Biochemist: The target is a DUF6522 family protein from Roseobacteraceae, possibly one domain of it: MKLSLANGQVTVDGADLAPLLAMEPDGLRRKMRDGDVRILSETGEGDDAGRQRVTFWTKQWRVRLTCDAEGVVVKQSRARIGP

The starting antibody Fv, numbered sequentially along each chain, is: VH: EVQLVESGGGLIQPGGSLRLSCAASGLTVSISDMSWVRQAPGKGLEWVSVILRSGQTDYADSVKGRFTISRDNSKNTLYLQMNSLRAEDTAVYYCARSGINSTSWGQGTLVTVSS VL: DIQMTQSPSSLSASVGDRVTITCQASQDIIDELNWYQQKPGKAPKLLIYDADNLRTGVPSRFSGSGSGTDFTFTISSLQPEDIATYYCQQSVLLPETFGQGTRLEIK

Modelled complex:
Amino acid sequence: MKLSLANGQVTVDGADLAPLLAMEPDGLRRKMRDGDVRILSETGEGDDAGRQRVTFWTKQWRVRLTCDAEGVVVKQSRARIGP
Amino acid sequence: EVQLVESGGGLIQPGGSLRLSCAASGLTVSISDMSWVRQAPGKGLEWVSVILRSGQTDYADSVKGRFTISRDNSKNTLYLQMNSLRAEDTAVYYCARSGINSTSWGQGTLVTVSS
Amino acid sequence: DIQMTQSPSSLSASVGDRVTITCQASQDIIDELNWYQQKPGKAPKLLIYDADNLRTGVPSRFSGSGSGTDFTFTISSLQPEDIATYYCQQSVLLPETFGQGTRLEIK
């Protein structure tokens, strides 16, 4: 998986993200529009310089993706956080 | 180099209001995820609030409805508006920006809520 | 919310001793646990991120391990400058809750 890096921002293709959050792409788009998905963006320093990390929360799932300077995902984690 | 400088703390009576400020340099507040964390004297760290890059906010239950996190992008400054203050809100308040392997913290500003 | 429980609450040890602090999460947080050091009058300082990754510039006597719900922070040979309070913090769910802290003193 490769993430988009532009203007200091990391974005994830909805078609790639939706299955990780256990939903369909159209369902994800609606939740994003409605503000029902929280997004955190972080950068790395030192040994992780050039890396970026993005975290997505719904009521049920938390997905975290870490990418290198090229946008290639180097770590992915997924935690169930609700029913 | 990231620097975060909190201000606006002081002594206030219960029921009063204060606005805390966090002036940032070395990062851009409008595209950062910024938090407030507090520490009561002699106690541990307590997460208070976050404002995400998107503008979405979240609060600890103990402050929800009384505190409002906001930012002024033209001043590169984060704020915490604290209303209906209680004695249990007495703490040092830190602003913070988290990273993968680092968290930038300010030096904190003391809020004392006492008669 | 995810509850974080640290043990012990306080601890005294001699210079050169091995020190161990544990942290337990109320639910699975994978490896997404951070360890902070806080010296009196100062802001917390991140030492270890994602359970076992030592931040650049942190002395190698500090280490972390664990996954799931049970995590361990270790100082292999205690030094006088390690006097501080240590906190774990989970980063899986907002609010990113802290443990109650462990005060470390030198005998």

Where does it sit?

Structural biologist: Mostly across the target's strands. The heavy chain meets R38 through T43 and the acidic loop running from E45 to D48. The light chain faces W57 and a basic patch of R53, R62, R64 and K75. All structures and binding changes here come from computation, not measurement.

Biochemist: What happens with heavy-chain L52E and light-chain E32Q?

Structural biologist: L52, in CDR-H2, grazes target R38, I39 and L40. E32, in CDR-L1, forms salt bridges with R62 and R64 and hydrogen-bonds to S77. The variant is a poorer predicted binder, with no reliable pose. Losing the salt bridges or putting a charge near L40 could be responsible.

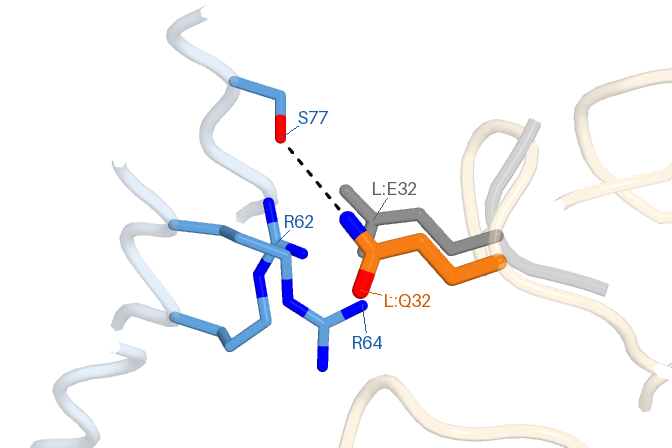
Light-chain E32Q near target R62, R64 and S77, with the old side chain gray, the new one orange and target residues blue. In every panel, a dashed line is a polar contact in that particular model; some don't hold up in repeat predictions, and the text doesn't count them.

Biochemist: And heavy-chain N101D alone?

Structural biologist: This CDR-H3 asparagine hydrogen-bonds to the backbone of target E45 and rests against D48. The mutation is predicted to boost binding, and the variant becomes the parent. Aspartate bonds to the backbone of E45, G46, D47 and D48. Backbone NH groups can cradle a carboxylate, which probably outweighs repulsion from D48.

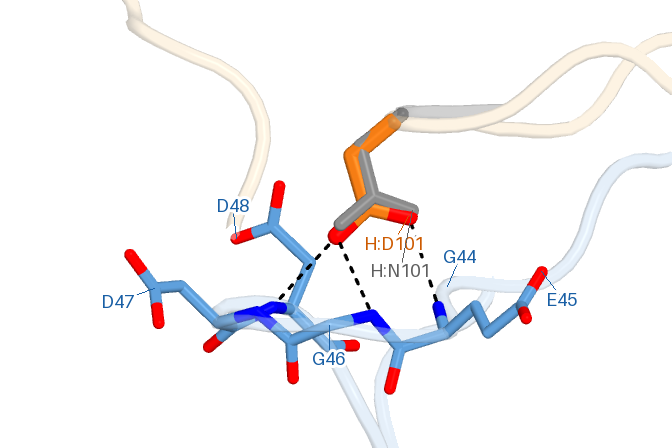
Heavy-chain N101D with target residues G44 through D48.

Biochemist: How about light-chain S91T and L93P, in CDR-L3?

Structural biologist: S91 hydrogen-bonds to target R64, and L93 leans on I81. This variant is less likely to bind, by the model. Threonine keeps the bonds, but proline meets L40 instead, and light-chain L94 leaves target W57. Proline may reshape the loop, though threonine could contribute.

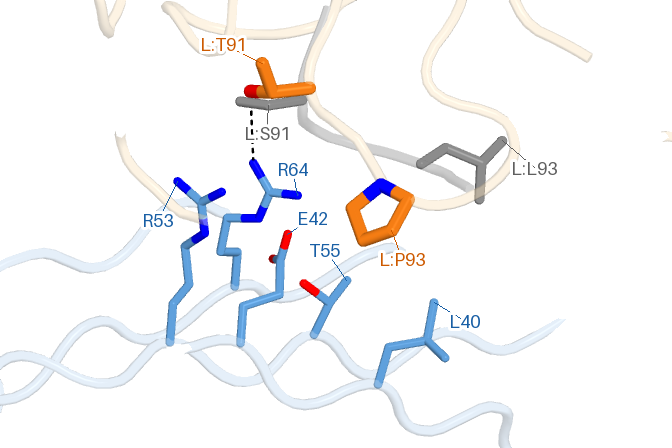
Light-chain L93P and S91T near target L40 and R64, with the old binder laid onto the new pose.

Biochemist: What of heavy-chain S102F with light-chain S91L?

Structural biologist: Both serines make hydrogen bonds, S102 to target E45 and S91 to R64. The result is a far poorer predicted binder, and no dependable pose emerges. Either bulky, nonpolar replacement might fit badly against a charged partner.

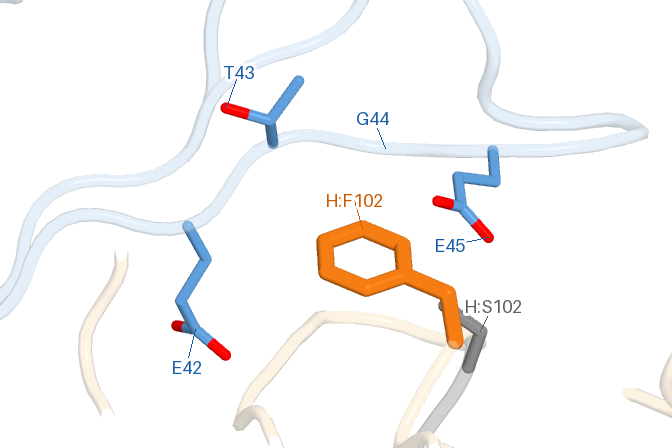
Heavy-chain S102F near target E42 through E45.

Biochemist: Heavy-chain S98N with light-chain L54N?

Structural biologist: S98 hydrogen-bonds to target E42, while L54, in CDR-L2, only brushes D47. Together the mutations are predicted to diminish binding. Neither asparagine holds a contact, the pose shifts, and heavy-chain D33 loses target L40 and S41. Which mutation drives the shift is unclear.

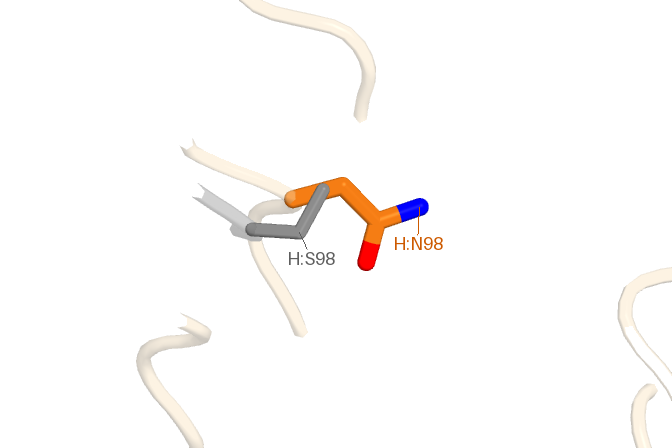
Heavy-chain S98N, with the old binder laid onto the new pose and no target residue close enough to draw.

Biochemist: Suppose heavy-chain S98K comes with heavy-chain D58W.

Structural biologist: S98 has its bond to target E42, and D58, in CDR-H2, pairs with R38. By the model, the variant is much less likely to bind. Tryptophan lies against R38 without the salt bridge, and lysine scarcely reaches E42 or T43. Both lost polar contacts may matter.

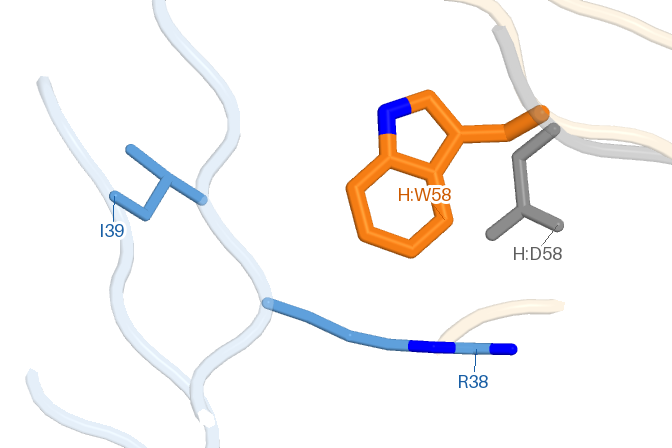
Heavy-chain D58W near target R38 and I39, with the old binder laid onto the new pose.

Biochemist: What do heavy-chain D33N and light-chain V92F do?

Structural biologist: D33, in CDR-H1, touches target L40 and bonds to the S41 backbone. V92 bonds through its backbone to W57. They give a better predicted binder, so both carry forward. Asparagine keeps the same contacts, while phenylalanine adds a backbone bond to R62 and packs against R62, A79 and I81. The ring plausibly covers surface that valine cannot reach, but neither mutation appears alone.

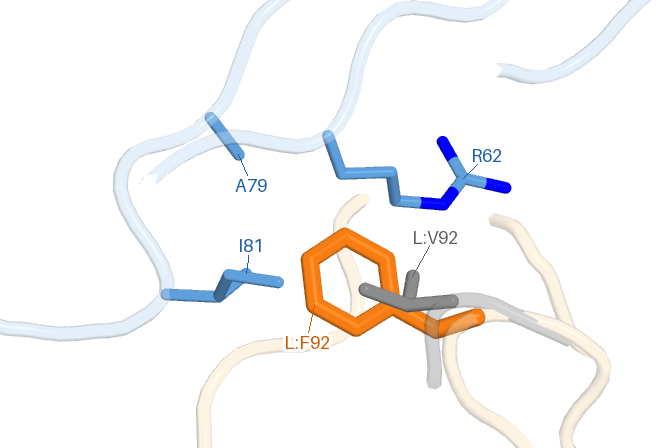
Light-chain V92F with target R62, A79 and I81.

Biochemist: And heavy-chain R53N plus G99Q?

Structural biologist: R53 reaches target Q9 and the G8 backbone, and G99 skims E42, T43 and the target's own R53. The pair is predicted to boost binding and joins the parent. Asparagine bonds to the S41 backbone, glutamine to T43, and heavy-chain S54 to the I39 backbone. Together these probably fasten the strand more closely.

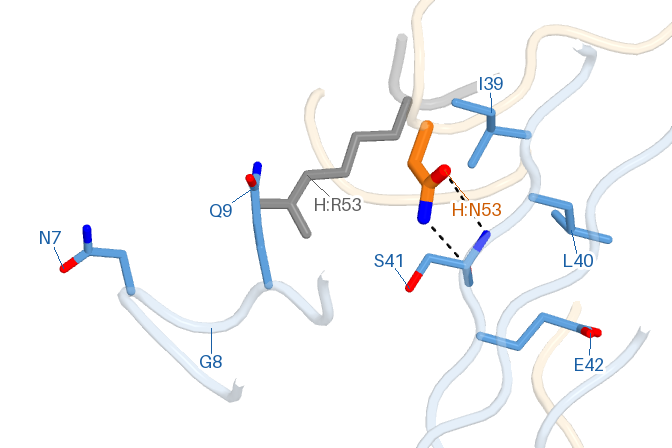
Heavy-chain R53N with target N7 through Q9 and I39 through E42.

Biochemist: What about heavy-chain Q56L and D58E?

Structural biologist: Q56 bonds to the backbone of target V37 and I39 and rests on R38, which is also D58's salt-bridge partner. Predicted binding is sharply diminished. Glutamate keeps the bridge, but leucine's side chain cannot hydrogen-bond, and heavy-chain N53 and S54 lose their backbone bonds too. That suggests a cooperative network, although the longer acid could also disturb it.

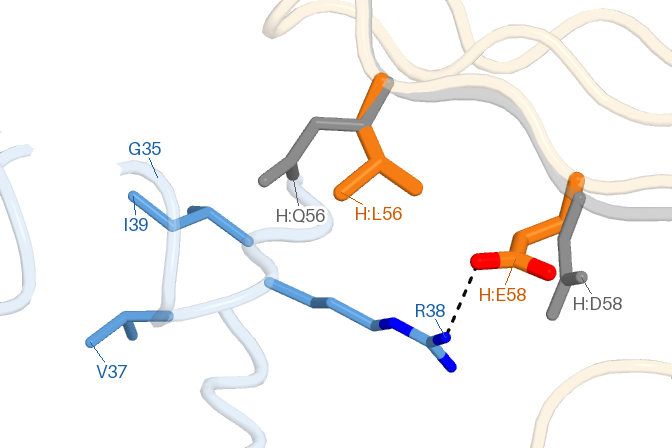
Heavy-chain Q56L and D58E near target G35, V37, R38 and I39.

Biochemist: Light-chain L94I by itself?

Structural biologist: L94 now makes only glancing contact with target R38. Predicted binding is essentially unchanged, so the parent stays. Isoleucine settles against W57, apparently to little effect.

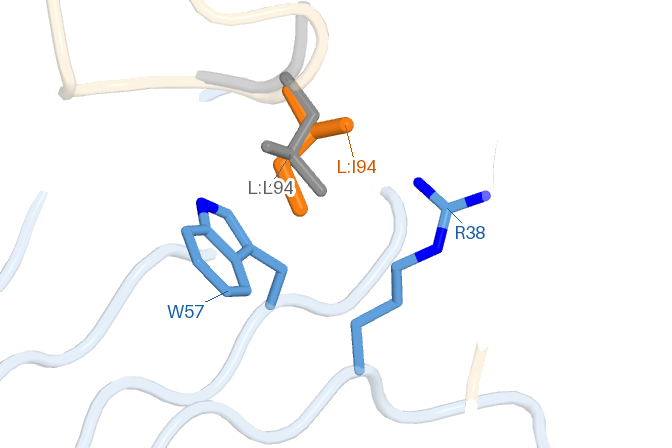
Light-chain L94I with target R38 and W57.

Biochemist: How do light-chain I30E and E32S fare?

Structural biologist: I30 lightly touches target S77 and A79, while E32 forms salt bridges with R62 and R64. This variant is more likely to bind, by the model, and is the new parent. E30 pairs with R62 and bonds to S77, and S32 also bonds to R62. The acid has effectively moved along the loop. Unlike the E32Q variant, this one keeps a carboxylate for R62, which may help explain the difference.

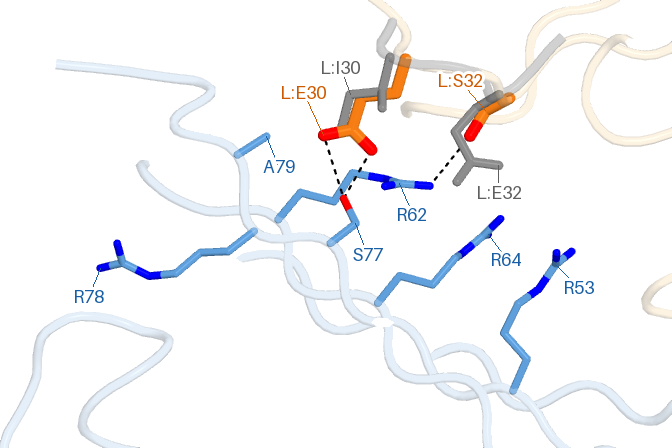
Light-chain E32S and I30E near target R62, R64, S77 and A79.

Biochemist: And heavy-chain S98T with T103A?

Structural biologist: Neither CDR-H3 residue has a lasting target contact in this parent. The variant is about as likely to bind, by the model, and is not kept. The replacements make no steady contact either, and the changes nearby may offset each other: heavy-chain Q99 loses a bond to target T43, while heavy-chain S102 gains packing against E45.

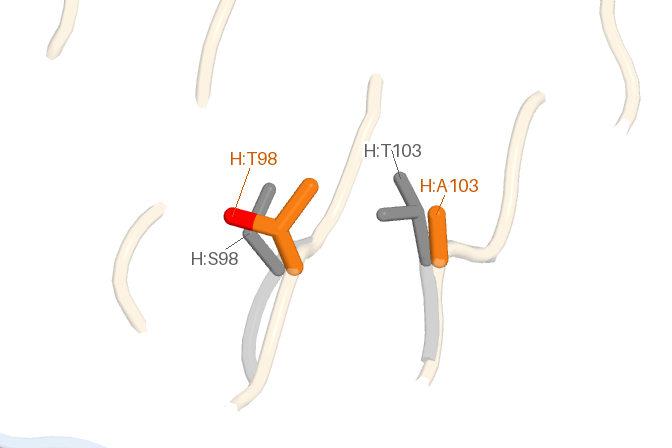
Heavy-chain S98T and T103A, with no target residue close enough to draw.

Biochemist: What comes of light-chain Y49R and D50W?

Structural biologist: Framework Y49 lies against target D48 and hydrogen-bonds to it, and D50, in CDR-L2, pairs with target R53. This is a much poorer predicted binder. Arginine ends up near R53, which tryptophan hardly touches. Attraction seems to give way to repulsion.

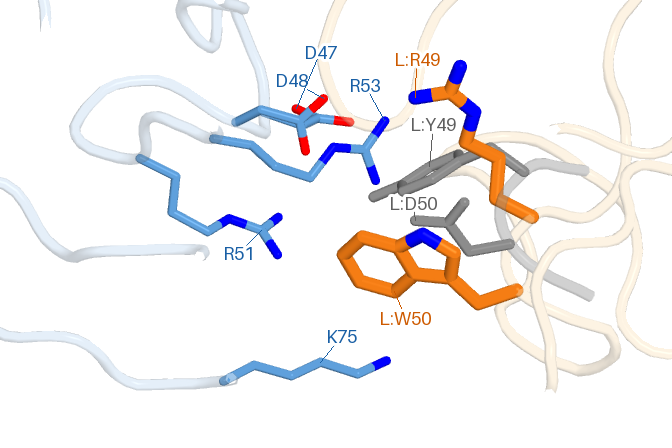
Light-chain Y49R and D50W near target D48, R53 and K75.

Biochemist: Heavy-chain Q99F with light-chain S91Y?

Structural biologist: Q99 bonds to the side chain and backbone of target T43 and touches E45. S91 is now only loosely against R62 and R64. The pair is predicted to diminish binding greatly. Phenylalanine spreads over E42, T43, G44, D48 and R51, and tyrosine meets R64, but heavy-chain I100 loses its backbone bond to T43. The added bulk may pry CDR-H3 off the strand, and either ring could be responsible.

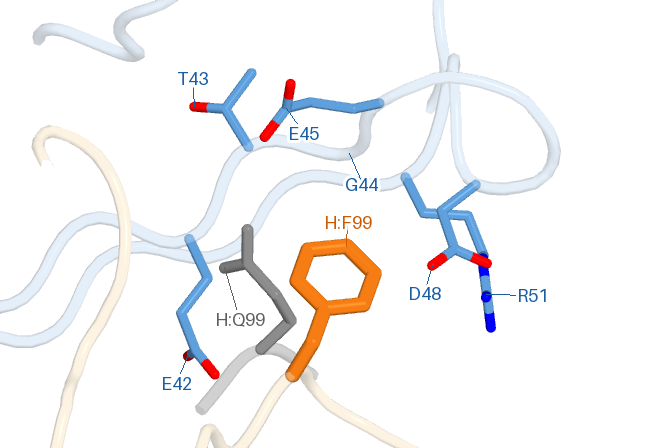
Heavy-chain Q99F with target E42 through E45, D48 and R51.

Biochemist: And light-chain Y49R with D50 left alone?

Structural biologist: The tyrosine's partner is still target D48. The variant is a poorer predicted binder, though less severely than with D50W, suggesting that the tryptophan adds its own cost. Arginine again sits near target R53 instead of pairing with D48, so charge repulsion and the lost tyrosine contacts are likely causes.

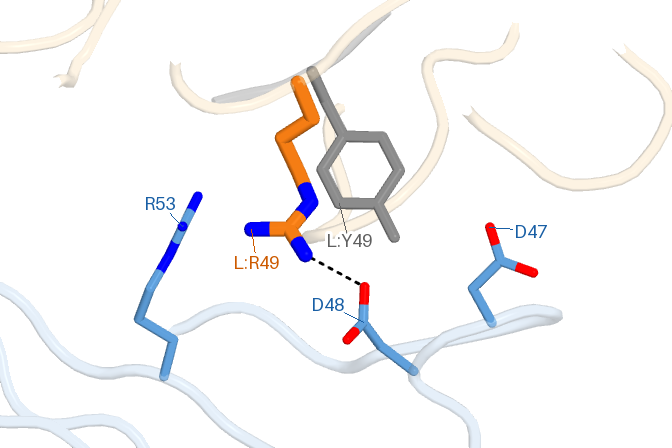
Light-chain Y49R with target D47, D48 and R53.

Biochemist: What about heavy-chain S54N and light-chain L93R?

Structural biologist: S54 bonds to the backbone of target I39, and L93 rests on I81. Predicted binding stays about level, and the parent stands. Asparagine loses the I39 bond, while arginine keeps the I81 packing and bonds to its backbone. Loss and gain may cancel.

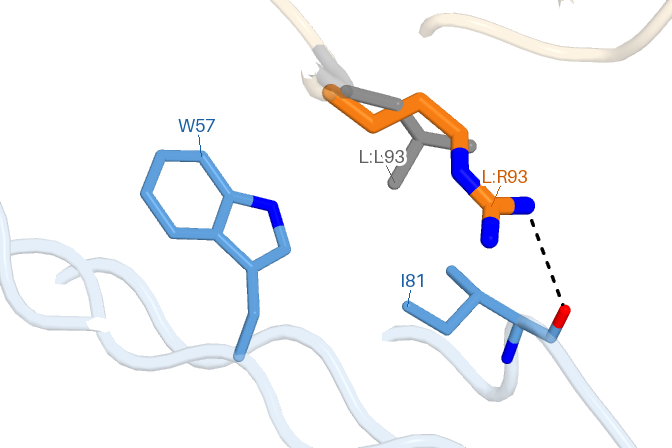
Light-chain L93R with target W57 and I81.

Biochemist: Which design comes out best overall?

Structural biologist: The one with heavy-chain D33N, R53N, G99Q and N101D and light-chain I30E, E32S and V92F. It is a far better predicted binder than the start, with a confidently modelled interface: VH: EVQLVESGGGLIQPGGSLRLSCAASGLTVSISNMSWVRQAPGKGLEWVSVILNSGQTDYADSVKGRFTISRDNSKNTLYLQMNSLRAEDTAVYYCARSQIDSTSWGQGTLVTVSS VL: DIQMTQSPSSLSASVGDRVTITCQASQDIEDSLNWYQQKPGKAPKLLIYDADNLRTGVPSRFSGSGSGTDFTFTISSLQPEDIATYYCQQSFLLPETFGQGTRLEIK

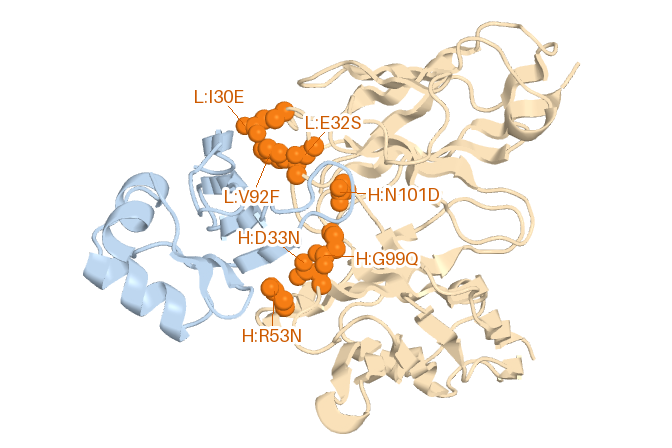
The whole final complex, with the target pale blue, the binder pale orange and side chains that differ from the start as orange spheres.

Biochemist: So what does this target want from a binder?

Structural biologist: The predictions favor polar side chains that bond to its backbone. Heavy-chain N33, N53, Q56 and Q99 line target V37 through T43, with heavy-chain I100 packed alongside. Heavy-chain D101 grips the backbone of the acidic loop, the only gain traced to a single mutation. On the light chain, they favor acids at 30, 31 and 50 facing target R62, K75 and R53, tyrosine at 49 against D48, and an aromatic ring at 92 over R62, A79 and I81.

They disfavor arginine at light-chain 49. With less certainty, because these mutations come in pairs, they also disfavor proline at light-chain 93, larger residues at light-chain 91, and hydrophobic replacements for the polar contacts at heavy-chain 56, 58, 99 and 102 or light-chain 50.